Researcher: The target is a plasmid stabilization protein from Alphaproteobacteria: MPDLVYRPAALADLDAIYDHIAADNPRRAFAYVQDIRERCRLLETHPRLGPAREDLGIGVRIYTTLQRVMVAYRISENSISIVRVFYGERDYAALMRAQDDAEPSDTA

The starting binder is a nanobody: EVQLVESGGGLVQAGGSLRLSCAASGFTFSDYSMGWYRQAPGKQRVVVASIGPDGKIAYPDSVKGRFTISRDNAKNTVYLQMNSLKPEDTAVYYCAKRRISYSGIDIHWGQGTQVTVSS

Where do they meet?

Modeller: The site is mostly helical. Target Asp15 and Asp19 form an acidic patch beside a nonpolar surface made of Leu14, Tyr18, Phe30 and Val33, with Arg37 further along. The binder's three CDR loops converge on the acidic patch, CDR3 extends over the rest, and the framework meets target Ala22 and Ala23. Numbering is sequential along each chain, without an antibody scheme. All structures and binding effects here are inferred by computation, not observed.

Researcher: Taking the starting design as the baseline, what does Tyr102Ala in CDR3 do?

Modeller: It is predicted to be beneficial and becomes the baseline. Tyrosine lies against target Tyr6 and makes backbone hydrogen bonds with target Arg37 and Arg41. Alanine keeps all but the Arg41 bond. The ring appears dispensable, though the contacts do not explain the gain.

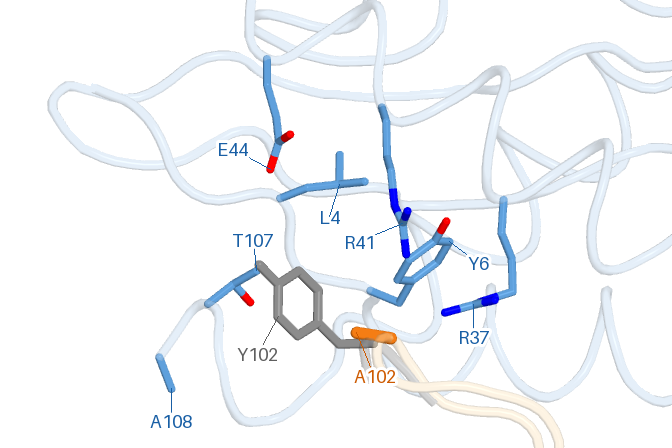
Tyr102Ala is shown with the old side chain in gray, the new one in orange, and target residues including Tyr6, Arg37 and Arg41 in blue. Dashes in these pictures mark polar contacts in a single prediction; a bond that most other predictions lack is treated as absent in the text.

Researcher: What about its neighbor, with Ser101Ile?

Modeller: The calculation strongly disfavors it, so the baseline stays. Serine makes a backbone hydrogen bond to target Arg37, whereas the mutant cannot be placed reliably on the target. A branched side chain may crowd this part of the loop.

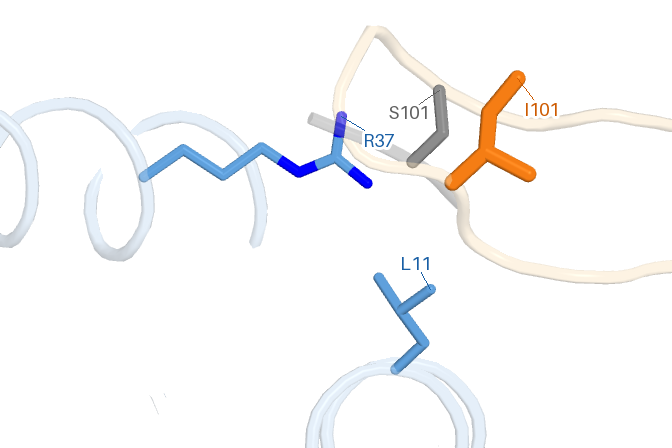
Ser101Ile is shown with target Leu11 and Arg37.

Researcher: How does Arg98Phe, earlier in CDR3, fare?

Modeller: It underperforms badly in silico and is dropped. Arginine forms salt bridges with target Asp15 and Asp19 while resting against Tyr18. No dependable complex emerges with phenylalanine, plausibly because its ring cannot replace the guanidinium group at the acidic patch.

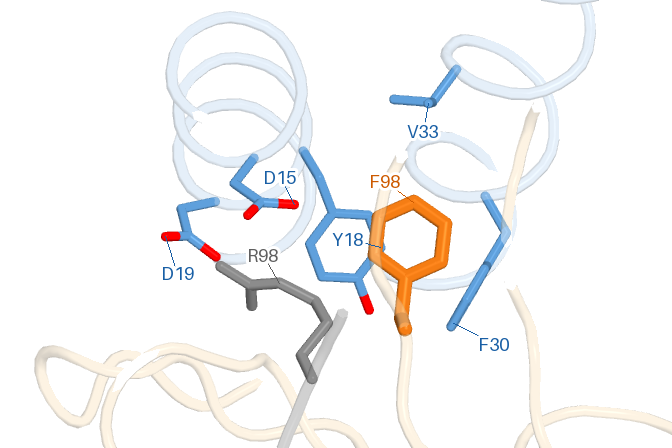
Arg98Phe is shown with target Asp15, Tyr18, Asp19, Phe30 and Val33.

Researcher: And Ser101Tyr?

Modeller: That is predicted to be highly deleterious, and serine stays. The binding arrangement becomes uncertain, so the fate of the bond to target Arg37 is unknown. Even a residue that interacts through the backbone may have little room for a side chain.

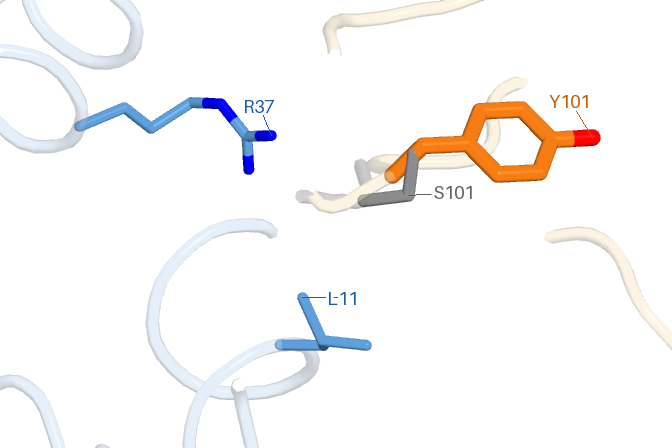
Ser101Tyr appears beside target Leu11 and Arg37.

Researcher: Further along CDR3, what happens with Ile105Trp?

Modeller: It falls far below the baseline in silico and is set aside. Isoleucine lies across target Phe30, Val33 and Gln34. The mutant yields no trustworthy structure of the complex, but the indole may be too bulky to fit against that helix.

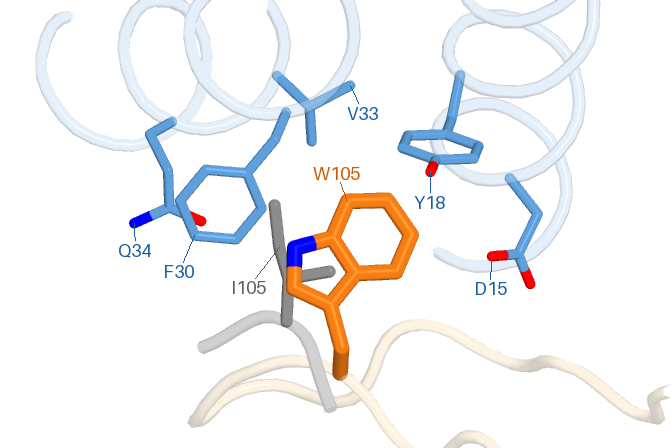
Ile105Trp is shown with target residues including Phe30, Val33 and Gln34.

Researcher: What does Ala58Phe do in CDR2?

Modeller: The calculation favors it, and it joins Tyr102Ala in the baseline. Alanine touches target Asp19 in the starting design but has no persistent contact in the Tyr102Ala background. Phenylalanine reaches target Asp19, His20 and Ala23, so it probably helps by covering more of the helix.

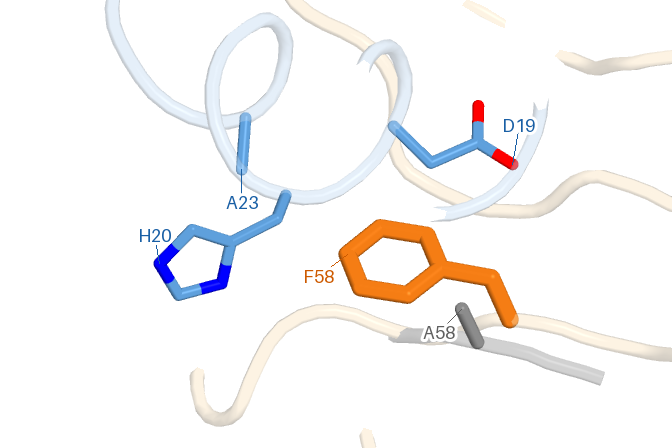
Ala58Phe is shown with target Asp19, His20 and Ala23.

Researcher: How does Arg98Ser compare with that baseline?

Modeller: It is strongly disfavored by the calculation and is not kept. The mutant has no well-defined placement. Serine is short and uncharged, so it presumably supplies neither the salt bridges to target Asp15 and Asp19 nor the contact with Tyr18.

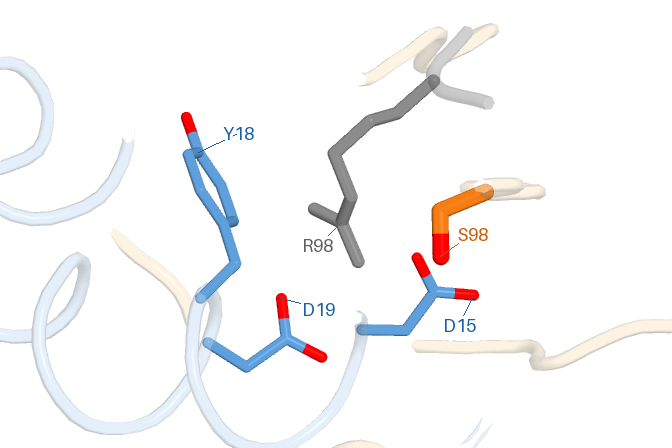
Arg98Ser is shown with target Asp15, Tyr18 and Asp19.

Researcher: What about Arg98Tyr together with Ser101Asp?

Modeller: The pair is predicted to be severely deleterious, leaving the baseline unchanged. Tyrosine removes the charge facing target Asp15 and Asp19. Aspartate might in principle pair with target Arg37, serine's partner, but no reliable complex supports that idea. The effects of the two substitutions cannot be separated.

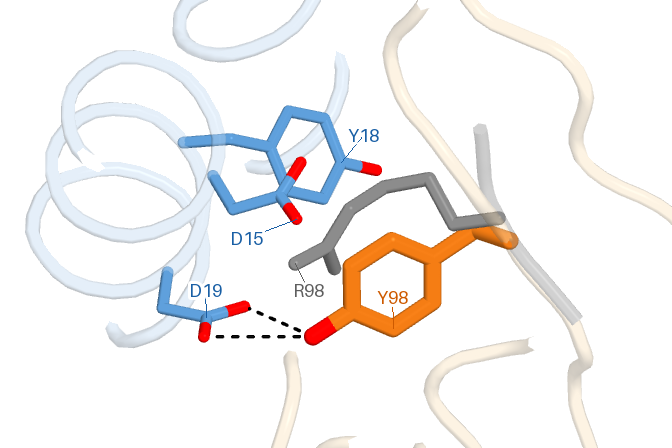
Arg98Tyr appears beside target Asp15, Tyr18 and Asp19.

Researcher: And Asp54Glu in CDR2?

Modeller: It is predicted to be neutral, so aspartate stays. The original side chain only grazes target Ala12, and glutamate finds no lasting partner. This position seems too peripheral for an extra methylene to matter.

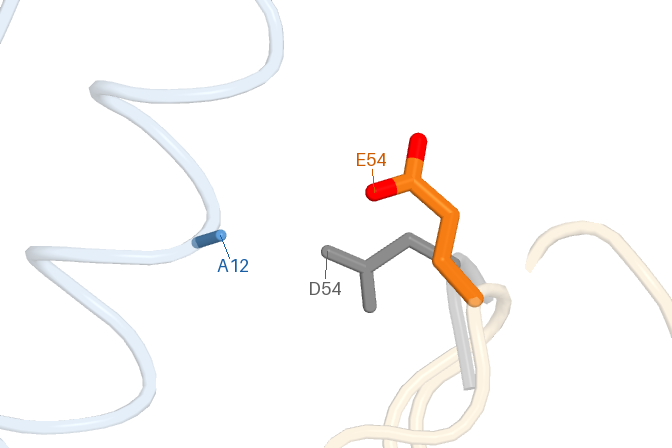
Asp54Glu is shown with target Ala12.

Researcher: In CDR1, what does Ser33Thr do?

Modeller: It outperforms the baseline in silico and is carried forward. Threonine preserves serine's hydrogen bond to target Asp15 and also nestles against that residue. The added methyl group probably improves the fit while the hydroxyl keeps its role.

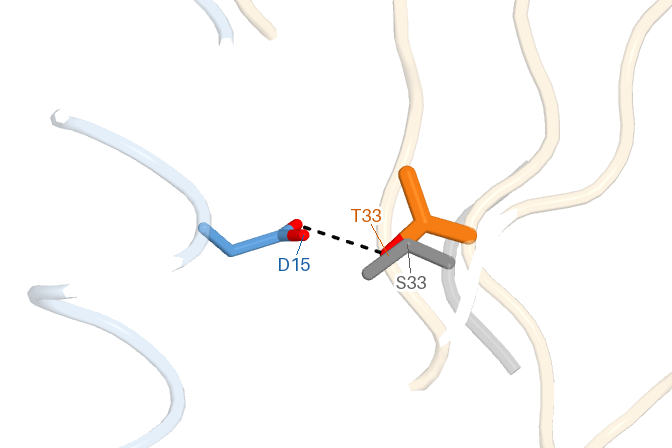
Ser33Thr is shown with target Asp15.

Researcher: How does Arg98Met fare?

Modeller: The calculation disfavors it by a wide margin, and arginine remains. Methionine is long and flexible but cannot form salt bridges with target Asp15 and Asp19, and the mutant's position on the target is unresolved. A long nonpolar chain appears insufficient here.

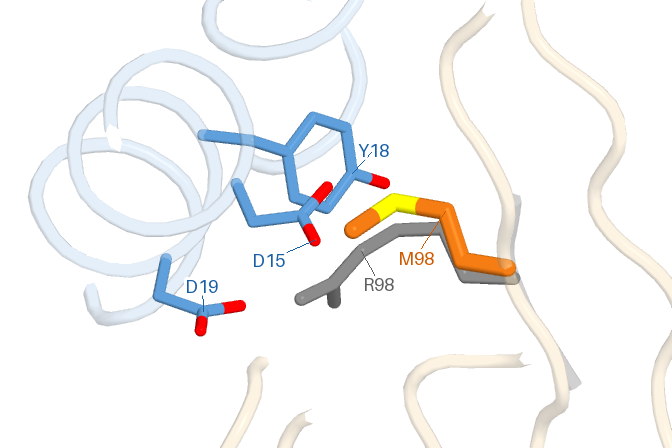
Arg98Met is shown with target Asp15, Tyr18 and Asp19.

Researcher: What about Ile105Ser?

Modeller: Its predicted effect is neutral, and it is not adopted. Serine still touches target Phe30 but trades Val33 and Gln34 for a hydrogen bond to target Arg37. Binder Gly104 also gains a backbone bond to that arginine. Binder Tyr37 and Ile100 gain contact with target Tyr18, while binder Ile107 loses it. The gains and losses may roughly cancel.

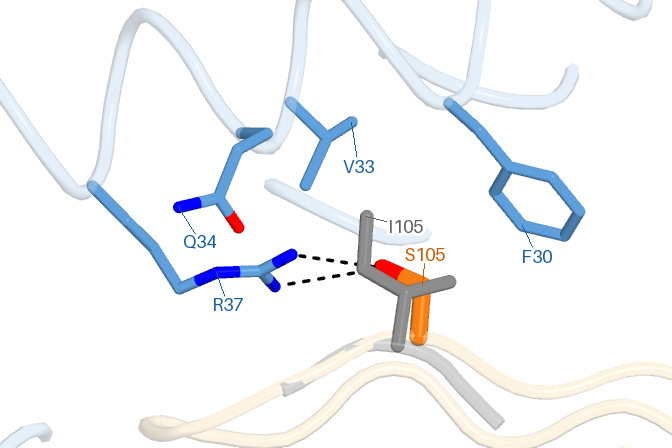
Ile105Ser is shown with target Phe30, Val33, Gln34 and Arg37.

Researcher: Back in CDR2, what does Phe58Met do?

Modeller: This mutant underperforms in silico, so the baseline holds. Methionine keeps the contact with target Asp19 but loses His20 and Ala23. With no gain elsewhere, the reduced coverage is a plausible cause.

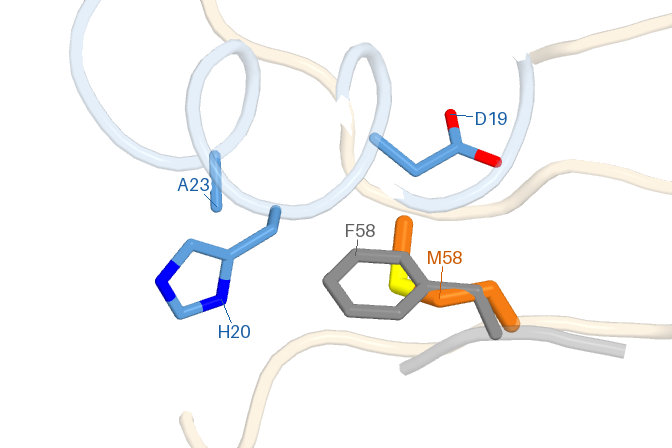
Phe58Met is shown with target Asp19, His20 and Ala23.

Researcher: And Phe58Pro combined with Ile105Thr?

Modeller: Together they are predicted to be beneficial, and both enter the baseline. Proline only brushes target Asp19, giving up His20 and Ala23. Threonine keeps target Phe30 and exchanges Val33 and Gln34 for a hydrogen bond to Arg37. Elsewhere, binder Val46, Ile57 and Ile100 gain contacts with target Pro26, Asp19 and Tyr18, respectively. Binder Ala102 loses its backbone bond to target Arg37, and binder Ile107 leaves target Phe30. The interface may settle into a better overall fit, but neither substitution can take the credit alone.

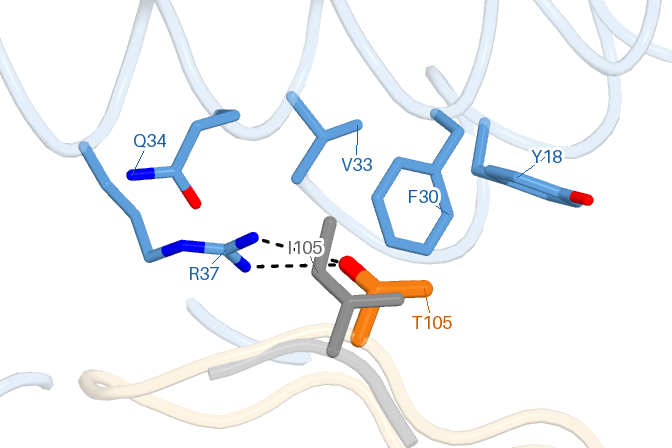
Ile105Thr is shown with target Tyr18, Phe30, Val33, Gln34 and Arg37.

Researcher: What happens with Arg98Lys?

Modeller: It is predicted to be strongly deleterious and is discarded. Lysine retains the salt bridges to target Asp15 and Asp19 and the contact with Tyr18. The only loss is between binder Ile57 and target Asp19, which hardly explains so large a drop. Arginine's flat guanidinium may offer a hydrogen-bonding geometry that lysine's amine cannot match.

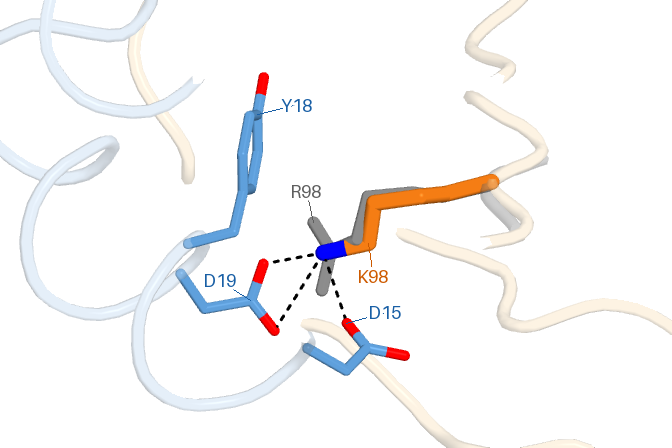
Arg98Lys appears beside target Asp15, Tyr18 and Asp19.

Researcher: How about Gly104Gln in CDR3?

Modeller: It performs about the same in silico, and glycine stays. Both residues make a backbone hydrogen bond to target Arg37, and binder Ala102 regains its own bond to that residue. The glutamine side chain adds no contact, which may be why little changes.

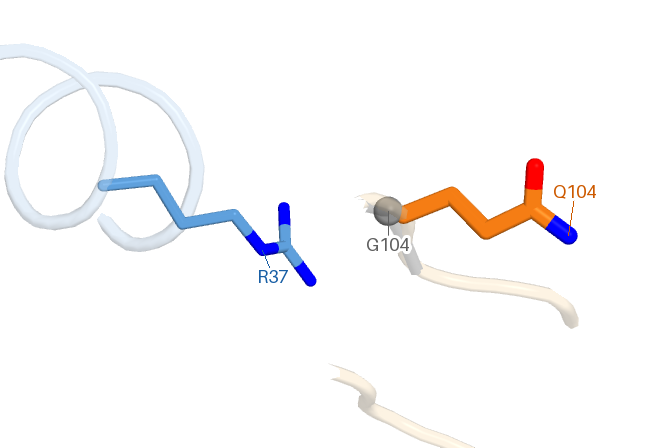
Gly104Gln is shown with target Arg37.

Researcher: Which design ranks highest overall?

Modeller: The one carrying Ser33Thr, Ala58Pro, Tyr102Ala and Ile105Thr relative to the start. It far outperforms the starting design in silico, and its interface is predicted with confidence. Its sequence is: EVQLVESGGGLVQAGGSLRLSCAASGFTFSDYTMGWYRQAPGKQRVVVASIGPDGKIPYPDSVKGRFTISRDNAKNTVYLQMNSLKPEDTAVYYCAKRRISASGTDIHWGQGTQVTVSS

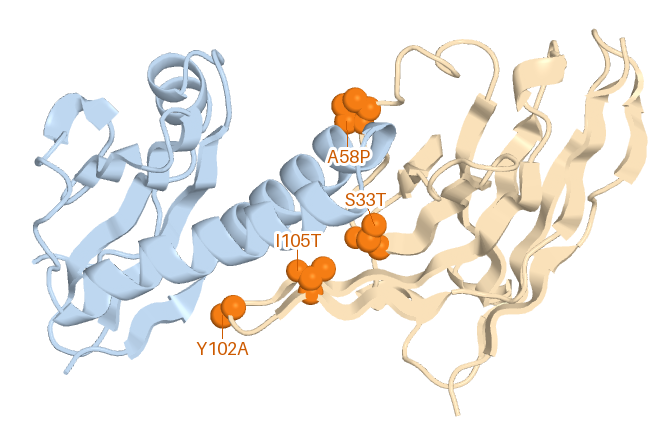
The whole final complex is shown with the target in pale blue, the binder in pale orange, and side chains that differ from the start as orange spheres.

Researcher: What does this target want from a binder?

Modeller: Above all, the predictions favor arginine at binder position 98, bridging target Asp15 and Asp19. Small hydroxyl residues support it, with binder Thr33 bonding to the first aspartate and Ser50 to the second. Aliphatic side chains cover the nonpolar surfaces: binder Ile100 and Ile107 around target Tyr18, and framework Val46 and Val47 around target Ala23, although none of these four is varied.

Near target Arg37, the calculation favors compact binder residues, with serine at 101, alanine at 102 and threonine at 105, the last in combination with proline at 58. When 105 is isoleucine, phenylalanine at 58 ranks above alanine or methionine. Glutamate at 54 and glutamine at 104 are tolerated without benefit. The predictions argue against bulky side chains at 101, tryptophan at 105, and replacing binder Arg98, even with lysine.